# Side-chain swaps in an antibody Fv against a Rap1a domain protein

An aspartate on a helix, with three tyrosines and several other acidic residues around it, marks the site considered here. The target is a Rap1a immunity protein domain-containing protein from Rhizobiaceae, and the binder is an antibody Fv. All structures and binding outcomes below are computed predictions, and none comes from an assay.

Target sequence: MRAGIANEILRAACAATVALPLVSEAALAERADISNHAMLGKMDPDERYPFIAGIIEGIAYHRYKAGGKDSQAMNCVYDWFYDDAKAVDQIYESFAEFPDYPPASVIDALVSRKCGKQ

Starting Fv: VH: EVHLLESGGNLVQPGGSLRLSCAASGFTIDDHNMSWVRQAPGKGLEWVSGVRKLSGYSDYADAVKGRFTITRDNSKNTLYLQMNSLRAEDTAIYYCAKDPGGDSIYVIDSWGQGTLVTVSS VL: DIQMTQSPSSLSASVGDRVTITCQASQDIENDLAWYQQKPGKAPELRIYDASSLQTGVPSRFSGSGSGTDFTFTISSLQPEDIATYYCQQNKKRRYTFGPGTKVDIK

Folding the sequences together gives this model.
């Protein structure tokens, strides 16, 4: 079950690092340990869902803009995150499996697996 | 050993309120997706509400949304269902239910014995 | 919400008979389907998950198959202790839904 997700996370992280100079491994380290483990460890439990929902909203909006106001790309993200029974749990399970990656990197990899690459 | 024990079922009048409790042992409820499932007398199973592990996200069946609230108290390892504005059609046995946890599939692998809620004049 | 239907609503069979129950989903749920057994007066118990996987401790006479919208639950050789109502349940969408149930009795 998780092997395919692990491959997607690794591919997205590598692609993001190479394609986006502002999201280099060194830049991520400079931003005061933004690993998902460190960030989630500082949250009250009731902040956890709104936290990932905010990241999802950013990713969905970015797909909309990057695709030239592509509502279908945005709606795939919304339909997955807000309606699929497994989405929230897959995100948190992936945080636990890849604790040193930033939350947005992990979530973006899962979105790419579900909704395709940008 | 996994054990789920529901309590708080009672006879109430329409418009009344009840709080159901589910005491869990043998596992930590925060590590599992927890649900309430009800069964009206002589009828089938109906999922009522659930709360997600880790994130705490809650969702509800349309029939109870706005009237019922699912919560958990991790310090007491206890799941609750606050039921307000009760109606006759809410009469049922209410089961506490859990999934396997971890990265398992999202099914109910353990159920409590149930607690009976009767809403009648 | 995803609506689930089951057929038949009830059946009677002899000990040793093969019993087949079907379940249909109103939309594609891939293999996100479970089967529960509820014996009279008892809470339900999981028998099959992911459409075809046996839960730990479940006898091998139980099996499940199907994907998409059409699913089948089979008891290869009905035993007296299998008297129960059987429910399918989708877990593709957050608001889980159950089928109406199939009551299985012995002739």
């Amino acid at each position: 079950m998780r092997a395919g997700i692990a491959n997607e996370i690794l591919r997205a992280a590598c692609a993001a690092t190479v394609a986006l100079p502002l999201v280099s491994e060194a830049a991520l380290a400079e931003r005061a340990d933004i690993s998902n483990h460190a960030m989630l460890g500082k949250m009250d439990p009731d902040e956890r869902y709104p936290f990932i929902a905010g990241i999802i909203e950013g990713i969905a909006y970015h797909r909309y803009k990057a695709g030239g106001k592509d509502s279908q790309a945005m709606n795939c993200v919304y339909d997955w995150f807000y309606d699929d029974a497994k989405a929230v749990d897959q995100i948190y399970e992936s945080f636990a499996e890849f604790p040193d990656y930033p939350p947005a990197s992990v979530i973006d990899a899962l979105v790419s697996r579900k909704c395709g690459k940008q | 050993e996994v054990h789920l024990l529901e309590s708080g079922g009672n006879l109430v009048q329409p418009g009344g309120s009840l709080r159901l409790s589910c005491a869990a042992s043998g596992f930590t409820i925060d590590d599992h997706n927890m649900s309430w499932v009800r069964q009206a007398p002589g009828k089938g199973l109906e999922w009522v509400s659930g709360v997600r592990k880790l994130s705490g996200y809650s969702d509800y069946a349309d029939a109870v949304k706005g009237r019922f609230t699912i919560t958990r108290d991790n310090s007491k390892n206890t799941l609750y269902l606050q039921m307000n504005s009760l109606r006759a059609e809410d009469t049922a046995i209410y089961y506490c239910a859990k999934d396997p946890g971890g990265d398992s599939i999202y099914v109910i692998d353990s159920w409590g014995q149930g607690t009976l809620v009767t809403v009648s004049s | 919400d995803i609506q689930m239907t089951q057929s038949p609503s009830s059946l009677s069979a002899s000990v040793g008979d093969r019993v087949t129950i079907t379940c249909q989903a109103s939309q594609d749920i891939e293999n996100d389907l479970a089967w529960y057994q509820q014996k009279p007066g008892k809470a339900p118990e999981l028998r099959i998950y992911d459409a075809s996987s046996l839960q730990t401790g479940v006898p091998s006479r139980f099996s499940g198959s199907g994907s998409g919208t059409d699913f089948t639950f089979t008891i290869s050789s009905l035993q007296p202790e299998d008297i129960a109502t059987y429910y399918c349940q989708q877990n593709k969408k957050r608001r889980y839904t159950f089928g109406p149930g199939t009551k299985v009795d012995i002739k």

Binder residues carry HC or LC for the heavy or light chain and are numbered sequentially, not by an antibody scheme. Residues without a prefix, such as that aspartate, D89, belong to the target. Each trial is compared with the baseline, the best design so far.

## Trial 1: LC R94I/Y96R

LC R94I/Y96R is predicted to destabilize the complex. Neither this CDR-L3 variant nor the starting Fv can be placed reliably on the target, so contacts cannot explain the result. The starting design remains the baseline.

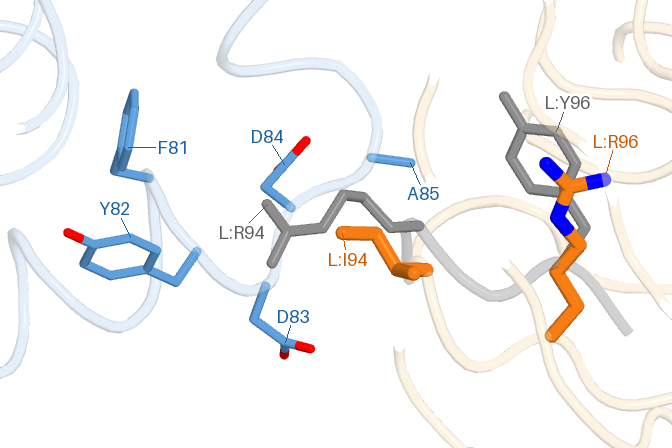
LC R94I/Y96R near target residues F81 to A85, with old side chains gray, new ones orange and target residues blue. Dashes in these pictures mark polar contacts in a single prediction; the text goes by what most predictions agree on, which may be fewer bonds.

## Trial 2: HC R52N/Y57H/D103A

HC R52N/Y57H/D103A is expected to enhance affinity and becomes the baseline. A credible binding mode now appears: in CDR-H2, HC N52 hydrogen-bonds to D89 and HC H57 rests against Y49. In CDR-H3, HC A103 meets Q90 and bonds to E93 through its backbone. Removing an aspartate near E93 may relieve repulsion, but the three swaps share the credit.

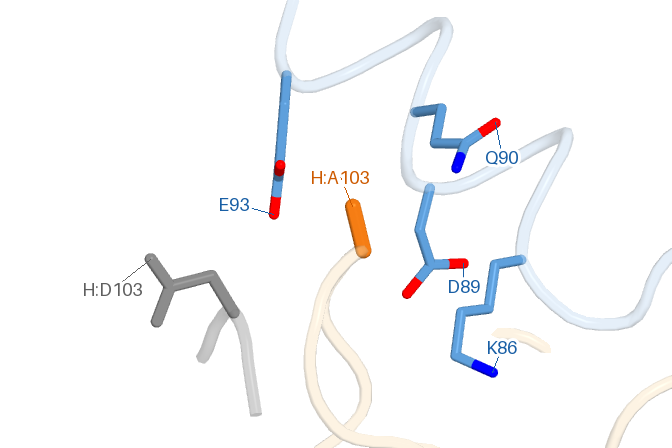
HC D103A near K86, D89, Q90 and E93, with the old binder superimposed on the new pose.

## Trial 3: LC K93E/R94E

Reversing two CDR-L3 charges with LC K93E/R94E is predicted to destabilize the complex greatly. In the baseline, LC K93 lies against D83, while LC R94 bonds to the backbones of F81 and D83. The variant has no dependable placement, plausibly because two glutamates repel this acidic stretch, and is dropped.

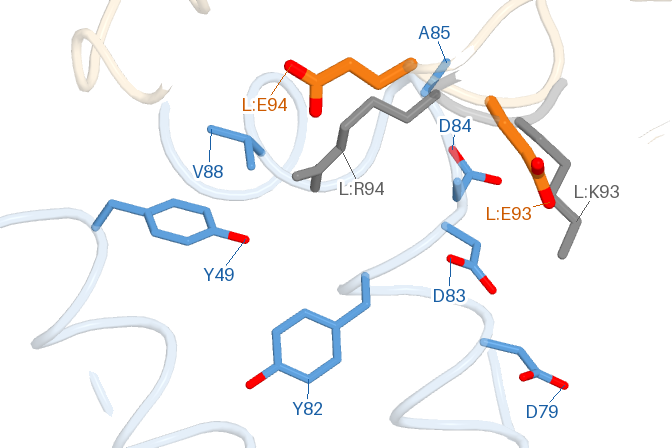
LC K93E/R94E, overlaid on the earlier pose, near D79, Y82, D83 and D84.

## Trial 4: HC N52S

HC N52S is expected to reduce affinity. Asparagine hydrogen-bonds to D89, whereas serine only grazes it. The shorter side chain probably cannot bring its donor close enough to the carboxylate, and asparagine stays.

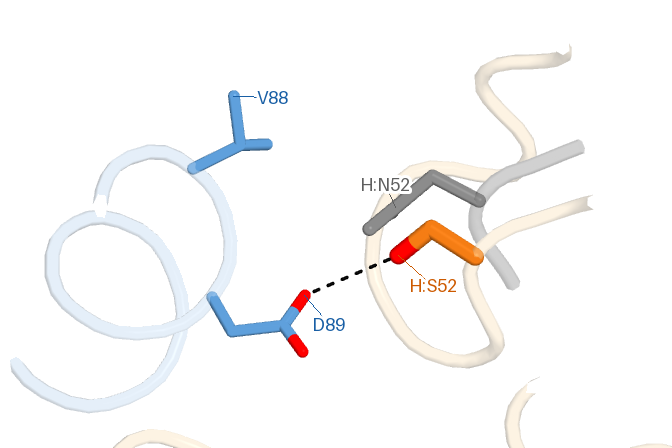
HC N52S beside V88 and D89.

## Trial 5: HC L54Y

The CDR-H2 swap HC L54Y is predicted to stabilize the complex substantially and is carried forward. Leucine contacts D89 and Y92. Tyrosine keeps both, extends to hydrogen-bond with E93, and bonds to R48 through its backbone. HC N33 also gains a hydrogen bond to D89. A broad ring tipped with a hydroxyl seems well suited to this partly aromatic, partly acidic surface.

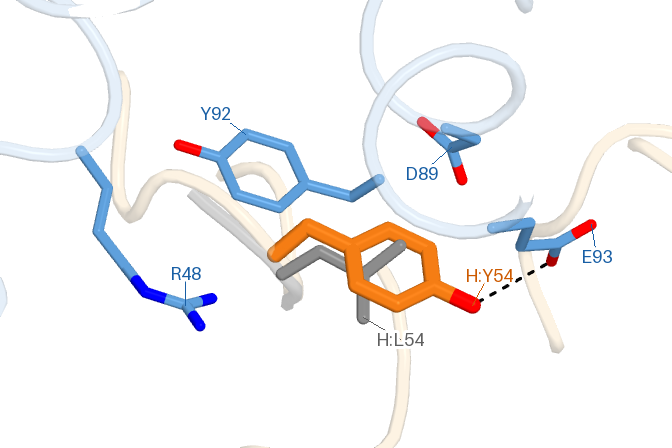
HC L54Y among R48, D89, Y92 and E93.

## Trial 6: HC S55Q

One position along, HC S55Q is expected to reduce affinity sharply. Serine sits against Y49, which glutamine hardly reaches. HC Y54 gains contact with V88 and HC I105 with D89, but HC N52 leaves V88, and both HC N33 and HC N52 lose their hydrogen bonds to D89. The longer side chain may shift the loop out of position. The baseline is unchanged.

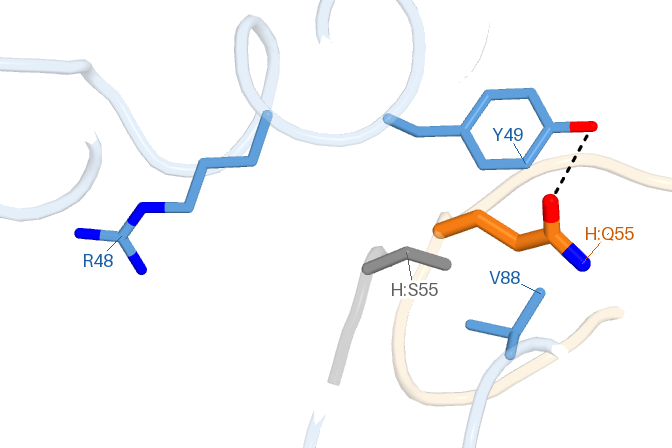
HC S55Q near R48, Y49 and V88.

## Trial 7: HC G102M/A103G with LC R94M

Combining HC G102M/A103G with LC R94M is predicted to destabilize the complex severely. HC M102 lacks the backbone bond that glycine makes to D89, and HC G103 gives up the Q90 contact and the bond to E93. LC M94 keeps the backbone pairing with D83 but cannot replace arginine's hydrogen bond to Y82.

Despite new contacts with Y92 and A85 elsewhere, the bonds from HC Y54 to R48 and HC Y106 to A85 also disappear. No single swap can be blamed, and none is kept.

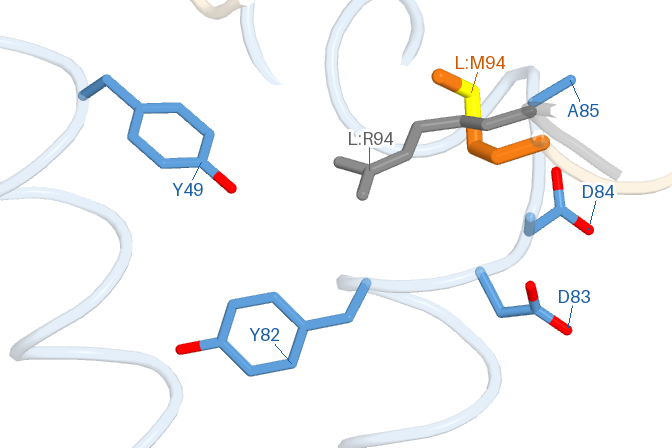
LC R94M near Y82, D83, D84 and A85.

## Trial 8: HC S55T

HC S55T is expected to enhance affinity and joins the baseline. Where serine contacts only Y49, threonine nestles against R48, Y49 and Y92, although HC Y106 loses its bond to the A85 backbone. One extra methyl group appears to fill a small space without the disturbance that accompanies glutamine.

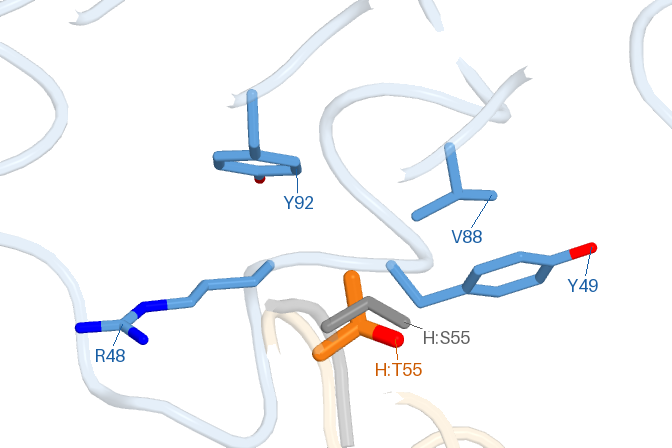
HC S55T among R48, Y49, V88 and Y92.

## Trial 9: HC T55S/H57Y

Restoring two starting residues with HC T55S/H57Y is predicted to destabilize the complex, so the baseline stands. Serine loses R48 and Y92, while either ring at HC position 57 lies against Y49. The contacts point toward the missing methyl group, though this trial does not separate the swaps.

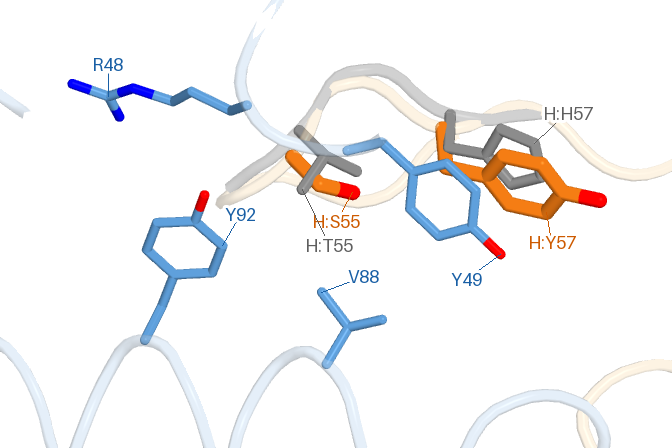
HC T55S/H57Y near R48, Y49, V88 and Y92.

## Trial 10: HC I105L

HC I105L is expected to leave affinity essentially unchanged. Neither isomer makes a persistent target contact from this CDR-H3 position, which may explain the indifference. Isoleucine is retained, even though the variant recovers the bond from HC Y106 to A85.

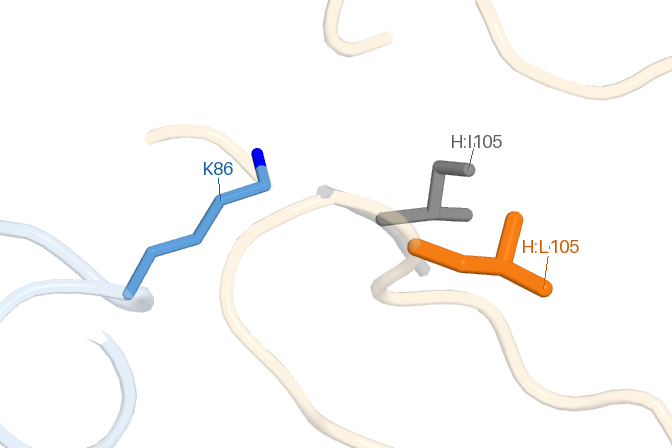
HC I105L near K86.

## Trial 11: HC D99V with LC R94K

Together, HC D99V and LC R94K are predicted to stabilize the complex, and both enter the baseline. Lysine preserves arginine's bonds to the Y82 and D83 backbones, adds one to the F81 backbone, and lies along Y82, D83 and D84. Its compact ammonium group may fit well among these carbonyls.

HC position 99, in CDR-H3, has no lasting target contact with either residue, though shedding a negative charge could help near an acidic site. HC G102 loses its bond to D89. Each swap's share of the gain is unresolved.

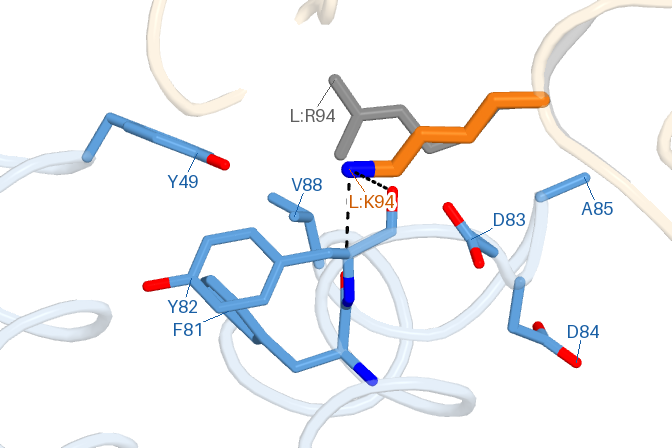
LC R94K beside F81, Y82, D83 and D84.

## Trial 12: HC Y54L/H57Y/Y106S

HC Y54L/H57Y/Y106S is expected to reduce affinity markedly and is set aside. Leucine forfeits the bonds to R48 and E93, and HC S106 keeps K86 but loses D89. HC Y57 still meets Y49. Trial 5 makes HC Y54L a likely contributor, although the other swaps may add to the loss.

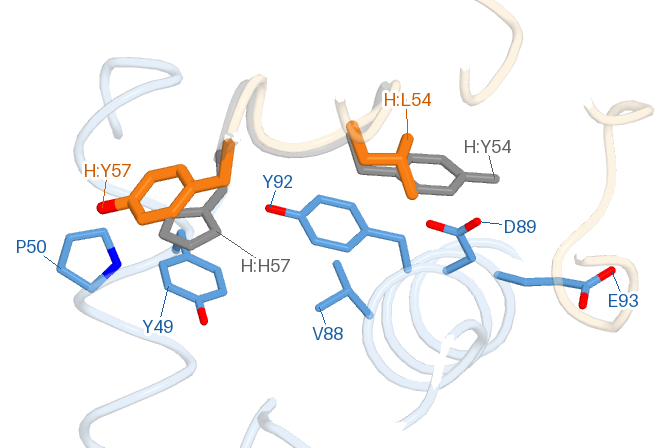
HC Y54L/H57Y near Y49, D89, Y92 and E93.

## Trial 13: LC Y96F

Predicted stability holds about level with LC Y96F. Phenylalanine settles against A85, which tyrosine only brushes, but the closer fit brings no evident benefit. The hydroxyl seems dispensable at this CDR-L3 position, though the baseline keeps tyrosine.

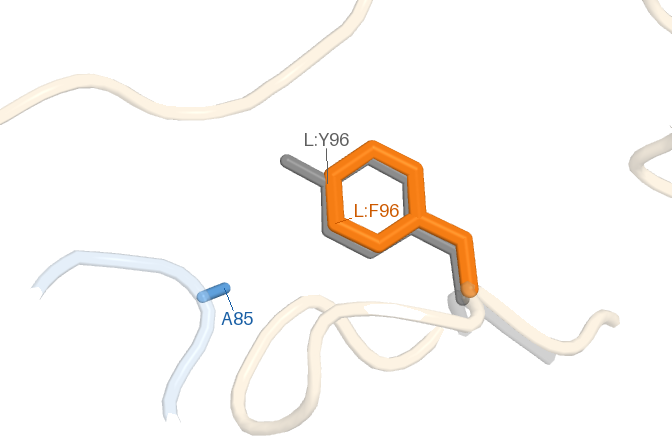
LC Y96F beside A85.

## Trial 14: HC T55S

On its own, HC T55S is predicted to destabilize the complex. Serine holds R48 and Y49 this time but again misses Y92. In agreement with trial 8, threonine's methyl group appears useful for reaching that ring, and threonine stays.

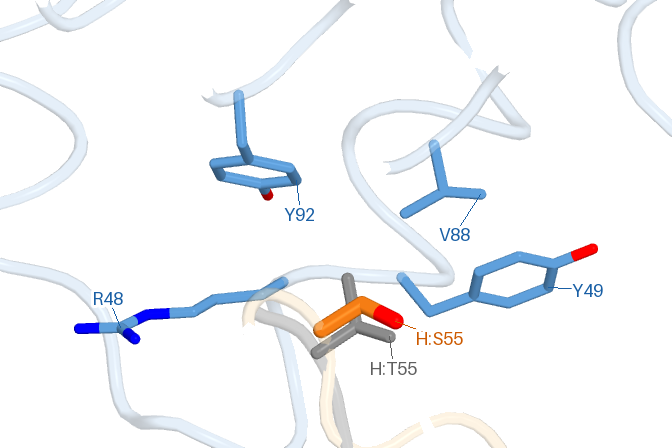
HC T55S among R48, Y49, V88 and Y92.

## Trial 15: HC Y54L/H57W with LC K94R

HC Y54L/H57W with LC K94R is expected to reduce affinity greatly and is not adopted. The baseline residues engage the helix around E93, the Y49 ring and the backbone around Y82, but the variant's placement is too uncertain for comparison. Undoing two retained swaps may contribute, as may the bulk of tryptophan.

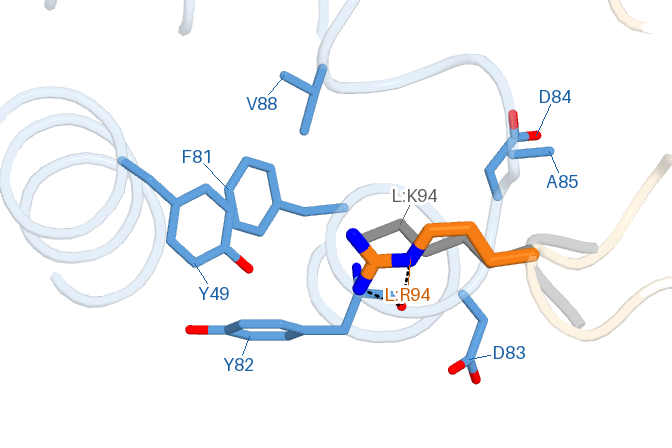
LC K94R near F81, Y82, D83 and D84.

## Trial 16: HC N52L

HC N52L is predicted to destabilize the complex. Leucine resembles asparagine in size and keeps the V88 contact, but its side chain cannot hydrogen-bond to D89. A new salt bridge from HC K53 to E93 apparently fails to compensate, and asparagine remains.

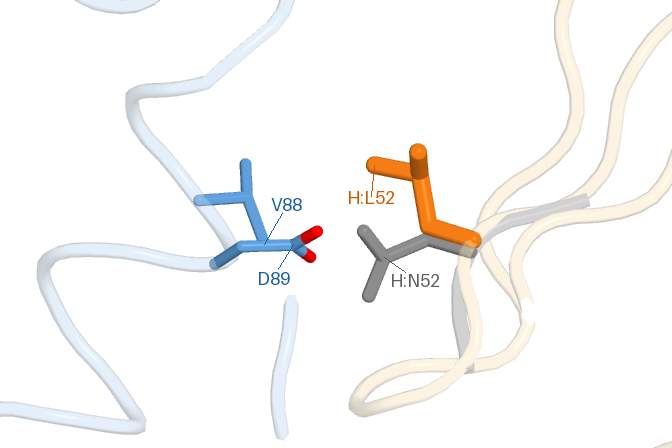
HC N52L beside V88 and D89.

## Trial 17: HC S58A with LC Y96F

Pairing HC S58A with LC Y96F is expected to have little effect on affinity. Neither serine nor alanine at this CDR-H2 position engages the target consistently, and LC F96 again fits more closely against A85. Neither swap is carried forward.

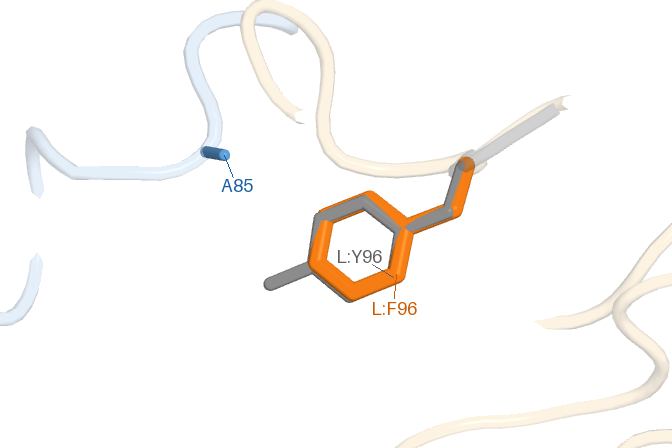
LC Y96F next to A85.

## The resulting design

The best design comes from trial 11 and carries HC R52N/L54Y/S55T/Y57H/D99V/D103A with LC R94K. These swaps together are predicted to stabilize the complex greatly relative to the start, and the interface is modelled with confidence.

Final Fv: VH: EVHLLESGGNLVQPGGSLRLSCAASGFTIDDHNMSWVRQAPGKGLEWVSGVNKYTGHSDYADAVKGRFTITRDNSKNTLYLQMNSLRAEDTAIYYCAKVPGGASIYVIDSWGQGTLVTVSS VL: DIQMTQSPSSLSASVGDRVTITCQASQDIENDLAWYQQKPGKAPELRIYDASSLQTGVPSRFSGSGSGTDFTFTISSLQPEDIATYYCQQNKKKRYTFGPGTKVDIK

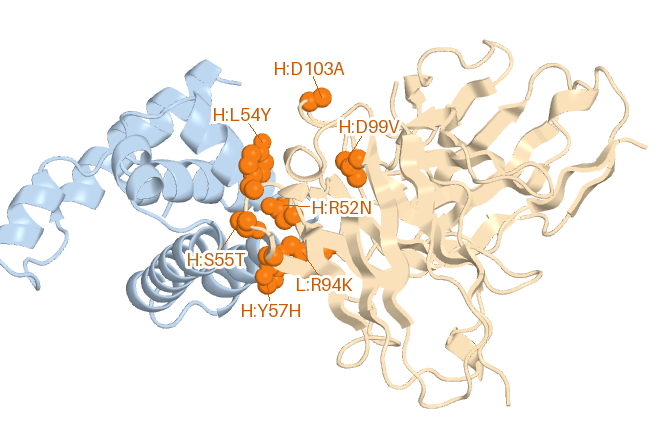
The whole final complex, with the target pale blue, the binder pale orange and side chains that differ from the start as orange spheres.

## What this target wants from a binder

The predictions favor a CDR-H2 that combines hydrogen-bond donors with a close fit. HC N52 joins HC N33 in bonding to D89, HC Y54 spans D89, Y92 and E93, and the small, branched HC T55 fits against R48, Y49 and Y92. The rings of HC H57 and HC Y106 cover Y49 and K86 respectively, though neither is tested alone.

On the light chain, the predictions favor lysines along the acidic stretch. LC K92 forms a salt bridge with D84, LC K93 contacts D83, and LC K94 bonds to the backbone from F81 to D83. LC D32 supplies the opposite charge for K86.

The changes to avoid, by these predictions, are paired glutamates at LC positions 93 and 94, serine or leucine at HC 52, leucine at HC 54, and glutamine or serine at HC 55. The conservative swaps tried at HC 58, HC 105 and LC 96 are expected to make little difference.